Side-chain preferences of an antibody Fv against a fission yeast holo-[acyl-carrier-protein] synthase

A loop proline, touched by both antibody chains at once, is the most distinctive residue of this site on the putative holo-[acyl-carrier-protein] synthase of Schizosaccharomyces pombe. The site also takes in neighbouring strands and a helix bearing lysines and aliphatic side chains.

Target sequence: MGLGIDILKISRISRLIQRSPEWEKNFLKKCLCENEIKKYNLIKSNSSLPRLSEQAKWLAVRWCVKEAVFKALQPNFRVYMSMMEYVRTPTGYPSVVIHDPRFPLSPVMVSVSHEEDLVVANALYLPSMPKT

Starting Fv: VH: EVQLVQSGAEVKKPGASVKVSCKASGYTFTDYYMHWVRQAPGQGLEWIGYIDPKDGETTYARKFQGRVTMTADTSTSTVYMELSSLRSEDTAVYYCARALHPAYWQFAYWGQGTLVTVSS VL: DVQVTQSPSSLSASVGDRVTITCRSSQSLSLEELLELISWYLHKPGKAPQLLIYELILRASGVPDRFSGSGSGTDFTLTISSLQPEDFATYYCQQKQKGTYTFGQGTKVEIK

Computed backbone of the complex, before any changes:
Amino acid sequence: MGLGIDILKISRISRLIQRSPEWEKNFLKKCLCENEIKKYNLIKSNSSLPRLSEQAKWLAVRWCVKEAVFKALQPNFRVYMSMMEYVRTPTGYPSVVIHDPRFPLSPVMVSVSHEEDLVVANALYLPSMPKT
Amino acid sequence: EVQLVQSGAEVKKPGASVKVSCKASGYTFTDYYMHWVRQAPGQGLEWIGYIDPKDGETTYARKFQGRVTMTADTSTSTVYMELSSLRSEDTAVYYCARALHPAYWQFAYWGQGTLVTVSS
Amino acid sequence: DVQVTQSPSSLSASVGDRVTITCRSSQSLSLEELLELISWYLHKPGKAPQLLIYELILRASGVPDRFSGSGSGTDFTLTISSLQPEDFATYYCQQKQKGTYTFGQGTKVEIK
């Protein structure tokens, strides 16, 4: 069993992506999986000045939840953030898919919340109990 | 390889019921919802509802509420869809469908379809 | 209930043509919602439907690069950049809502 929590300021992400296209490119490569990079590029290509905060919020949520998941798994598994994909399940809840054969189902439960400039994420690792 | 194999074609009279089966293989049956979708002749695809085989919970489209019942048999990995009080407009090909992955909702795997004909 | 209207209902095209199919939701969606809630399917007579695009822009496994998705607000589109003989089929958009899965009416793409 493992627990992870992370908290992040959206404005931190805003400043980083404004200051350095090189930082942004390297961050996307390390933090996002291929599907998420495609989604981010679509968001970026449709953004205006008011939408820079939406780009930053989108990245902040993914970074925050992936940090929480990393912390929850670290005692038992080593998993890179670029293997993780933040999605919503069919019932509408947030989930993290890990693109690794060790994890055919998500190994964690996650919760994400944000208010104004803050994102907070929790992750709970429960060892899989095969019942089916 | 994921496979969804459906029961054969049915011919029914108005007012009767039909029960279509969908047998799943190649994956853990209880990890995925099973959806049902139909297509009447000359019409588009229409979502009917889904069942969670793990606990038997169902969600039905409003149009079918009260006429459709879905059940699952975990011992045979089979889902059943029963449609009652049949009308001629219920003539359609009925499909079962499963999502791409438990965390994704999009219908990536489909049964071969079952033609149900309702005629007097 | 959210309604999804698809256009055109049919079109005739030649191999090599660029084809665009549009769906419109009765509700305006943010880009994040479009990415979560929109998919596209191909359906040929006598066969089961086939997932083409999920999450607005992502191609399903084995789907060629000529298929692409996009959208904003109420409108989302499927584009086939260069139509091939195997692409003559009926195409459906789908919008997920809370507890429902709504298909567009379909667009039949026919050979000219």
């Amino acid at each position: 069993m493992g627990l992870g929590i992370d908290i992040l300021k959206i404005s931190r992400i805003s400043r980083l992506i404004q200051r350095s296209p090189e930082w942004e490119k390297n961050f996307l490569k390390k933090c996002l999986c291929e599907n998420e990079i495609k989604k981010y590029n679509l968001i970026k290509s449709n953004s205006s000045l008011p939408r820079l905060s939406e780009q930053a919020k989108w990245l902040a949520v993914r970074w925050c939840v992936k940090e929480a998941v990393f912390k929850a798994l670290q005692p038992n598994f080593r998993v890179y953030m670029s293997m993780m994909e933040y999605v919503r399940t069919p019932t509408g809840y947030p989930s993290v898919v890990i693109h690794d054969p060790r994890f055919p189902l998500s190994p964690v439960m996650v919760s994400v919340s944000h208010e104004e400039d803050l994102v907070v994420a929790n992750a709970l690792y429960l060892p899989s109990m095969p019942k089916t | 390889e994921v496979q969804l194999v459906q029961s054969g074609a049915e011919v029914k009279k108005p007012g009767a019921s039909v029960k279509v089966s969908c047998k799943a293989s190649g994956y853990t049956f209880t990890d995925y919802y099973m959806h049902w979708v139909r297509q009447a002749p000359g019409q588009g695809l229409e979502w009917i509802g889904y069942i969670d085989p793990k606990d038997g919970e169902t969600t039905y489209a409003r149009k079918f509420q009260g006429r459709v019942t879905m059940t699952a048999d975990t011992s045979t990995s089979t889902v059943y869809m029963e449609l009652s009080s049949l009308r001629s407009e219920d003539t359609a090909v009925y499909y079962c469908a499963r999502a791409l992955h438990p965390a994704y909702w999009q219908f990536a795997y489909w049964g071969q379809g079952t033609l149900v004909t309702v005629s007097s | 209930d959210v309604q999804v209207t698809q256009s055109p209902s049919s079109l005739s095209a030649s191999v090599g043509d660029r084809v665009t199919i549009t769906c419109r939701s009765s509700q305006s969606l943010s880009l994040e919602e479009l990415l979560e809630l929109i998919s596209w399917y191909l359906h040929k007579p006598g066969k089961a439907p086939q997932l083409l695009i999920y999450e607005l822009i992502l191609r399903a496994s084995g789907v060629p690069d000529r298929f692409s998705g996009s959208g904003s607000g109420t409108d989302f589109t499927l584009t086939i950049s260069s139509l091939q003989p195997e692409d003559f089929a009926t195409y459906y958009c789908q919008q997920k809502q809370k507890g429902t899965y709504t298909f567009g009416q379909g667009t039949k793409v026919e050979i000219k």

Every structure described here, like every gain, loss or lack of change in binding, is computed rather than measured. Numbering is sequential along each chain, and binder residues are marked heavy or light. The proline is target Pro90. Each trial modifies the parent, the best design so far, which is replaced only by a variant that ranks above it.

The first trial makes heavy His101Ala in CDR-H3, removing a side chain that hydrogen bonds to the backbone of target Pro104. After this mutation, the binder is predicted to show a large loss in affinity relative to the parent. No reliable pose emerges, which suggests that the imidazole helps seat the loop in a way a methyl group cannot.

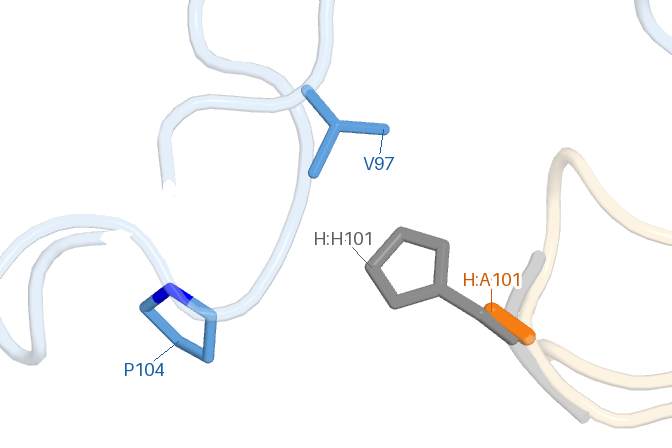
Heavy His101Ala, with the old side chain in gray, the new one in orange, and target Val97 and Pro104 in blue. In every panel, a dashed line is a polar contact in that particular model; the discussion ignores those that don't recur across predictions.

Heavy Tyr104Phe alters a CDR-H3 tyrosine that lies against target Val87 and hydrogen bonds to Glu85. The mutant is expected to bind the target much as the parent does. The ring still meets target Val87, although heavy Tyr33 loses touch with target Thr91. The hydroxyl's bond apparently contributes little.

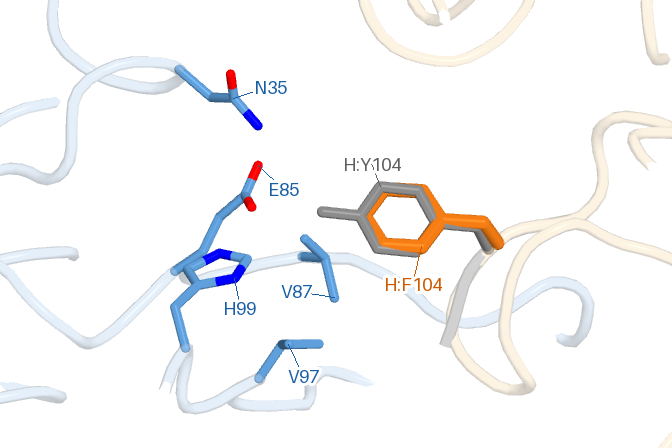
Heavy Tyr104Phe with target Asn35, Glu85, Val87 and Val97.

Heavy Ala103Glu lengthens a CDR-H3 residue that only grazes target Val87 to Pro90, Ser95 and Val97. Adding it should leave predicted binding about the same. The glutamate hydrogen bonds to target Ser95 and contacts Val97 and Ser106, while heavy Tyr104 parts from target Val87, so gains and losses may cancel.

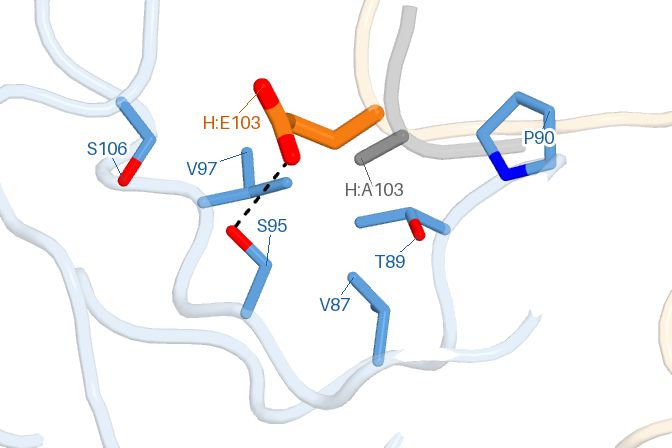
Heavy Ala103Glu with target Val87, Ser95, Val97 and Ser106.

Light Leu56Arg places a charge in CDR-L2, where the leucine makes only marginal contact with target Leu42. After this mutation, computed affinity falls far below the parent's, and the complex cannot be modelled with confidence. So slight a contact does not explain the loss; the leucine may instead support its own loop.

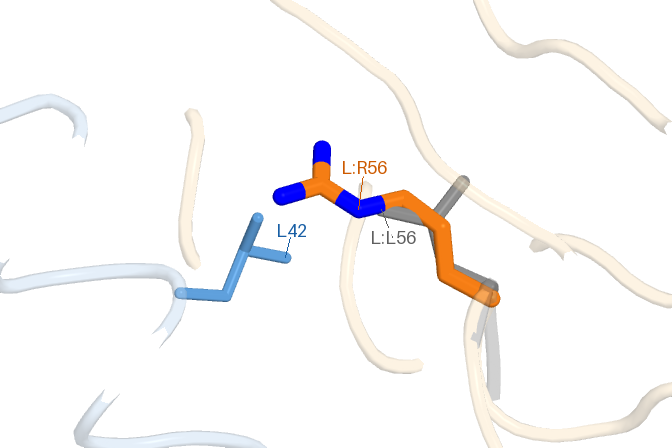
Light Leu56Arg, laid onto the parent's pose, with target Leu42.

Light Leu31Phe enlarges a CDR-L1 residue resting on Leu42 and Ile43 of the target helix. The mutant is predicted to bind far less avidly than the parent. Its placement is uncertain, but a rigid aromatic ring is plausibly too bulky for this aliphatic patch.

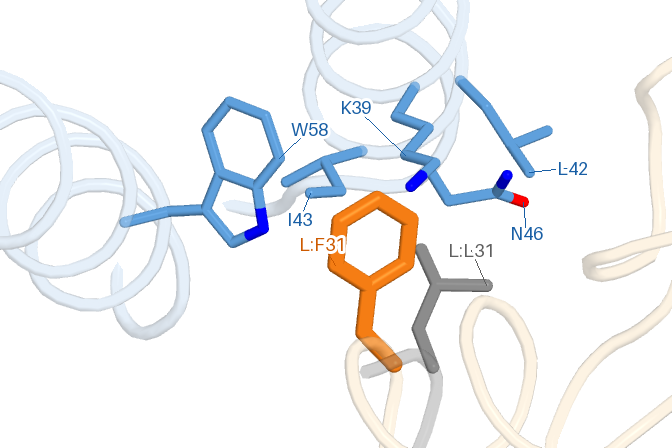
Light Leu31Phe, laid onto the parent's pose, with target Leu42, Ile43 and Trp58.

Heavy Ala103His returns to the alanine that skims the target strands and Pro90. Adding it is expected to make binding much weaker. There is no dependable pose to inspect. Since the flexible glutamate is tolerated here, the ring's shape or chemistry is a likelier obstacle than size alone.

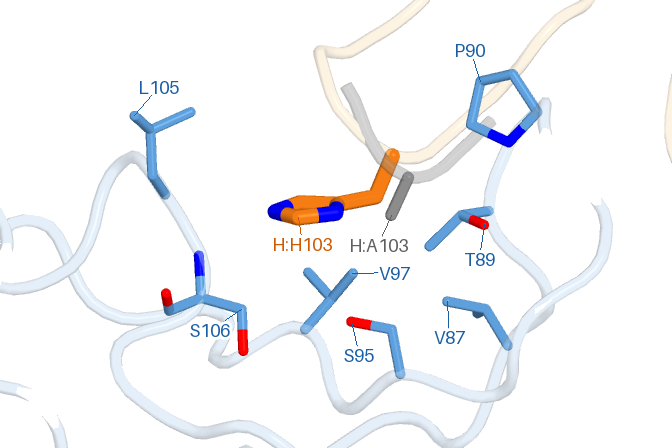
Heavy Ala103His with target Thr89, Pro90, Ser95 and Val97.

Heavy Tyr33Lys replaces a CDR-H1 ring that leans on target Pro90 and Thr91. After this mutation, the binder shows a predicted gain in affinity, and the variant becomes the parent. The lysine makes no persistent target contact, but light Tyr54, in the framework, gains a hydrogen bond to target Asn35. The benefit may be indirect, arising from a small shift in how the Fv sits.

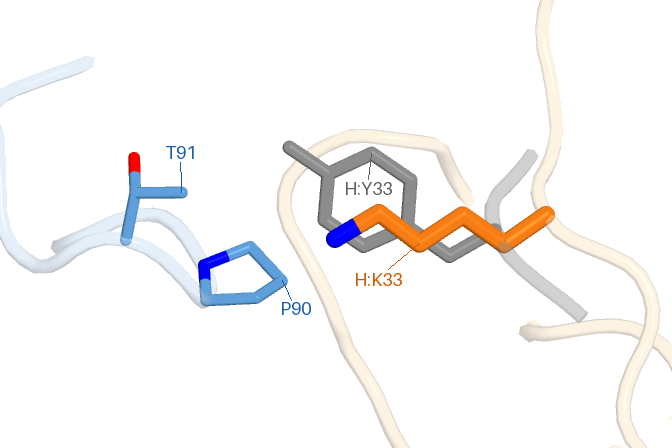
Heavy Tyr33Lys with target Pro90 and Thr91.

Heavy Tyr104Arg exchanges the tyrosine that contacts target Glu85 and Val87 for a cation. The mutant is expected to bind more avidly than the parent and is carried forward. The arginine forms a salt bridge with target Glu85, despite lying near the like charge of target Lys39. Given the neutral result with phenylalanine, charge pairing seems to offer more than the hydroxyl does.

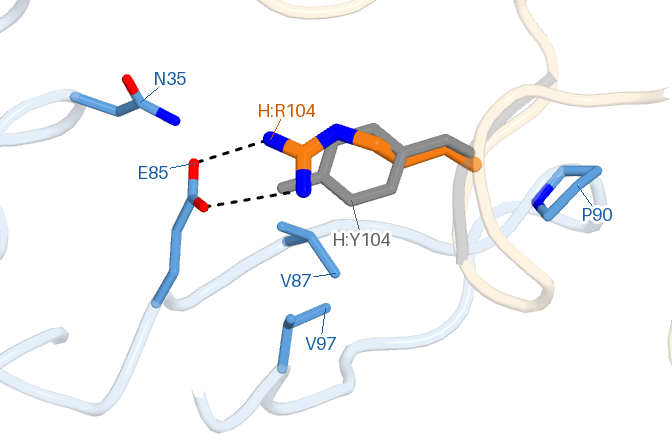
Heavy Tyr104Arg with target Asn35, Glu85 and Val87.

The next trial combines heavy Lys54Phe in CDR-H2 with light Leu58Asp in CDR-L2. In the parent, the lysine hydrogen bonds to the backbone of target Lys131, and the leucine lies against target Asn35 and Lys38. Adding the pair makes modelled binding much weaker, with no trustworthy pose. Trading nonpolar packing for a carboxylate could be costly, but neither mutation is tested alone.

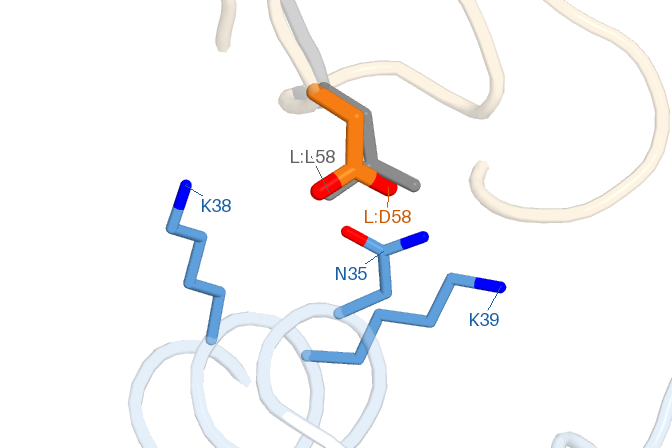
Light Leu58Asp, laid onto the parent's pose, with target Asn35, Lys38 and Lys39.

Light Leu31Tyr and light Leu58Tyr together replace leucines along the target helix, the first touching Leu42, Ile43 and Asn46, the second Asn35 and Lys38. After both mutations, the binder suffers a large predicted loss in affinity and cannot be placed reliably. The earlier phenylalanine result casts suspicion on the ring at light position 31, though either tyrosine may contribute.

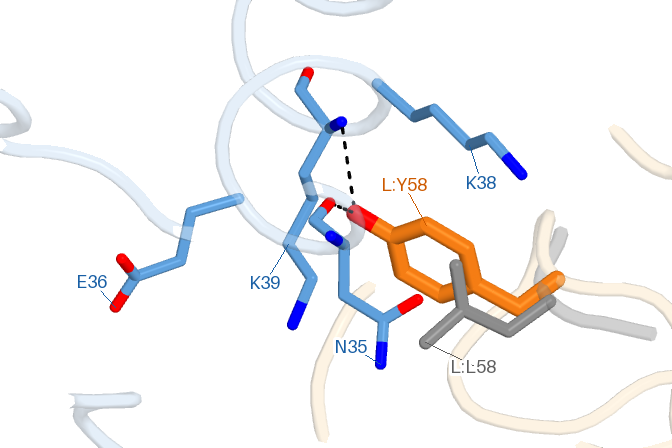
Light Leu58Tyr with target Asn35, Glu36, Lys38 and Lys39.

Light Ile57Val shortens a CDR-L2 side chain nestled against target Lys38, Lys39 and Leu42. The mutant is predicted to bind about as well as the parent. Valine only brushes target Lys39 and Leu42, but light Leu58 now reaches that lysine, perhaps compensating.

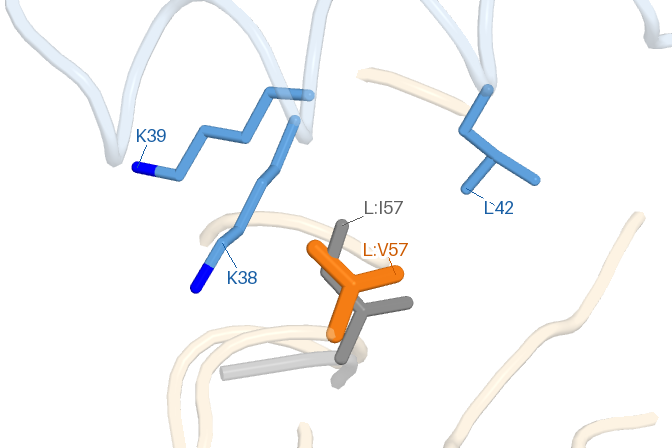
Light Ile57Val with target Lys38, Lys39 and Leu42.

Light Ile57Met puts a longer, unbranched chain in place of the same helix-facing isoleucine. Adding it is expected to weaken binding. Methionine keeps target Lys38 and Leu42 but loses Lys39. Because valine gives up contact without penalty, the position may favor a compact, beta-branched shape over a flexible one.

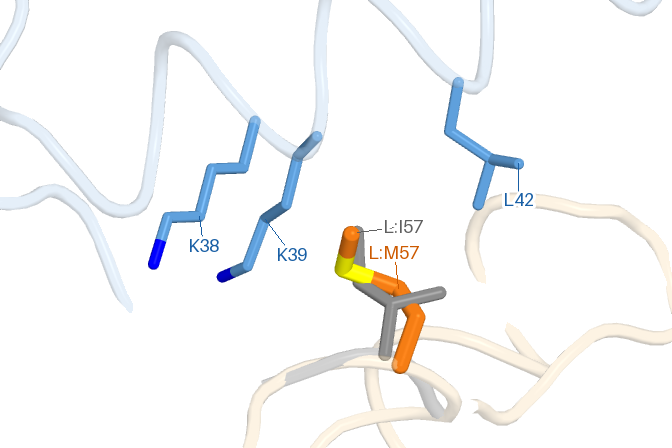
Light Ile57Met with target Lys38, Lys39 and Leu42.

Heavy Lys54Gln neutralizes the residue that bonds to the backbone of target Lys131. After this mutation, computed affinity is roughly at parity with the parent's. Glutamine rests against target Lys131, which gains a salt bridge with heavy Asp52, possibly offsetting the lost hydrogen bond.

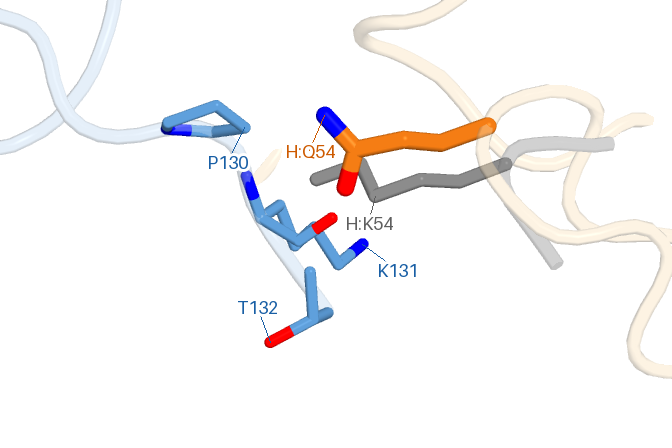
Heavy Lys54Gln with target Pro130, Lys131 and Thr132.

Heavy Lys54Arg keeps the charge but changes the group donating that backbone hydrogen bond. The mutant is expected to bind much like the parent. Arginine makes only glancing contact with target Pro130 and Thr132, so the bond to the target's C-terminal end appears dispensable.

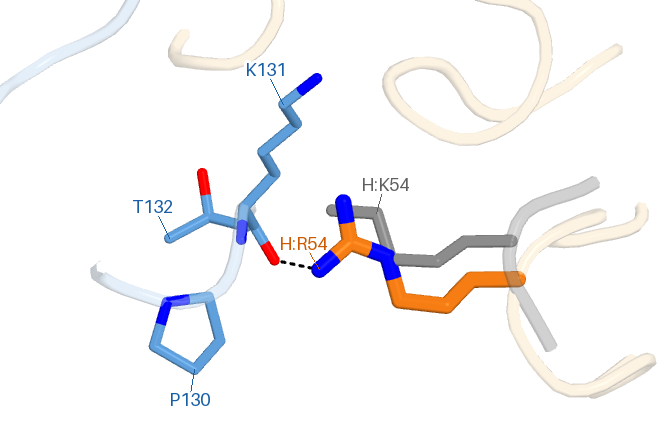
Heavy Lys54Arg with target Pro130, Lys131 and Thr132.

Heavy Ala103Asp is paired with light Glu36Phe in CDR-L1. The alanine sits loosely by the target strands, and the glutamate lies against target Arg88. Adding both is predicted to make binding tighter, and the double mutant becomes the parent. The aspartate hydrogen bonds to target Ser95 and contacts Thr89, the phenylalanine covers target Arg88 and Thr89, and heavy Arg104 is no longer close to target Lys39. A short polar anchor, broader packing and eased repulsion could all help, but the credit cannot be divided between the mutations.

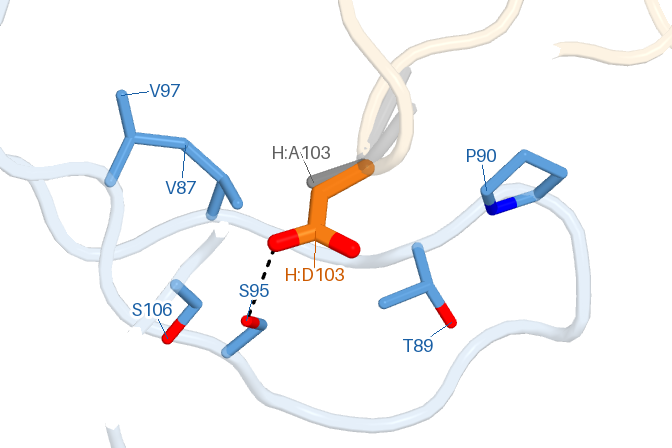
Heavy Ala103Asp with target Thr89, Pro90, Ser95 and Val97.

Light Leu31Val trims the leucine that meets target Leu42, Ile43 and Asn46. After this mutation, predicted affinity is about level with that of the parent, which is retained. Valine keeps target Leu42 and Asn46 but loses Ile43, while light Leu35 picks up target Leu42 and heavy Arg104 again nears target Lys39. A smaller aliphatic residue seems acceptable when a neighbour shares the packing.

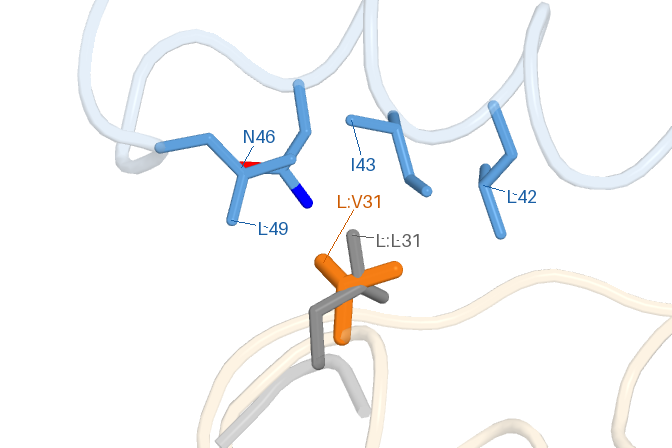
Light Leu31Val with target Leu42, Ile43, Asn46 and Leu49.

The best design overall carries heavy Tyr33Lys, heavy Ala103Asp, heavy Tyr104Arg and light Glu36Phe. It ranks far above the start in predicted binding, and its interface is modelled with confidence.

Final Fv: VH: EVQLVQSGAEVKKPGASVKVSCKASGYTFTDYKMHWVRQAPGQGLEWIGYIDPKDGETTYARKFQGRVTMTADTSTSTVYMELSSLRSEDTAVYYCARALHPDRWQFAYWGQGTLVTVSS VL: DVQVTQSPSSLSASVGDRVTITCRSSQSLSLEELLFLISWYLHKPGKAPQLLIYELILRASGVPDRFSGSGSGTDFTLTISSLQPEDFATYYCQQKQKGTYTFGQGTKVEIK

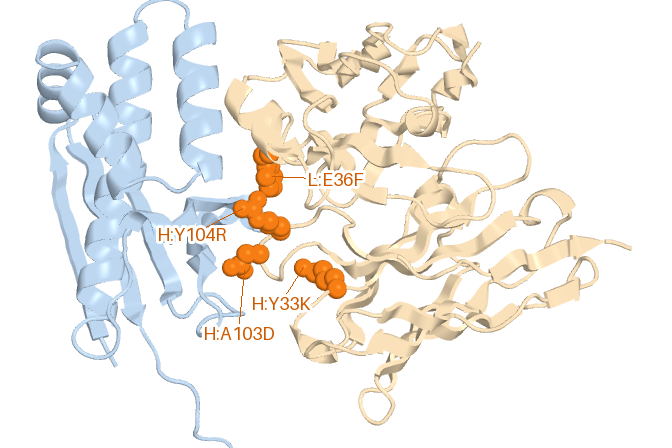
The final complex, with the target in pale blue, the binder in pale orange and side chains that differ from the start as orange spheres.

Against the target's strands and loops, the predictions favor a CDR-H3 that combines polar anchors with packing. Heavy Arg104 pairs with target Glu85, and heavy His101, which finally rests on target Val97, is strongly preferred to alanine. Heavy Asp103 at target Ser95 and light Phe36 over target Arg88 are favored as a pair. Heavy Trp105 and light Lys96 hold target Pro90, and heavy Pro102 meets target Leu105, although no trial varies them. Heavy position 33 fares better with lysine than with tyrosine, while heavy position 54 accepts lysine, glutamine or arginine.

Against the target helix, the predictions favor modest aliphatic side chains on the light chain: leucine or valine at 31, isoleucine or valine at 57, and the existing leucines at 56 and 58, alongside the untested salt bridge from light Glu55 to target Lys39. They disfavor an aromatic ring at light 31, arginine at light 56, methionine at light 57 and histidine at heavy 103. Aspartate and tyrosine at light 58, and phenylalanine at heavy 54, also warrant caution, though the evidence against them comes only from double mutants.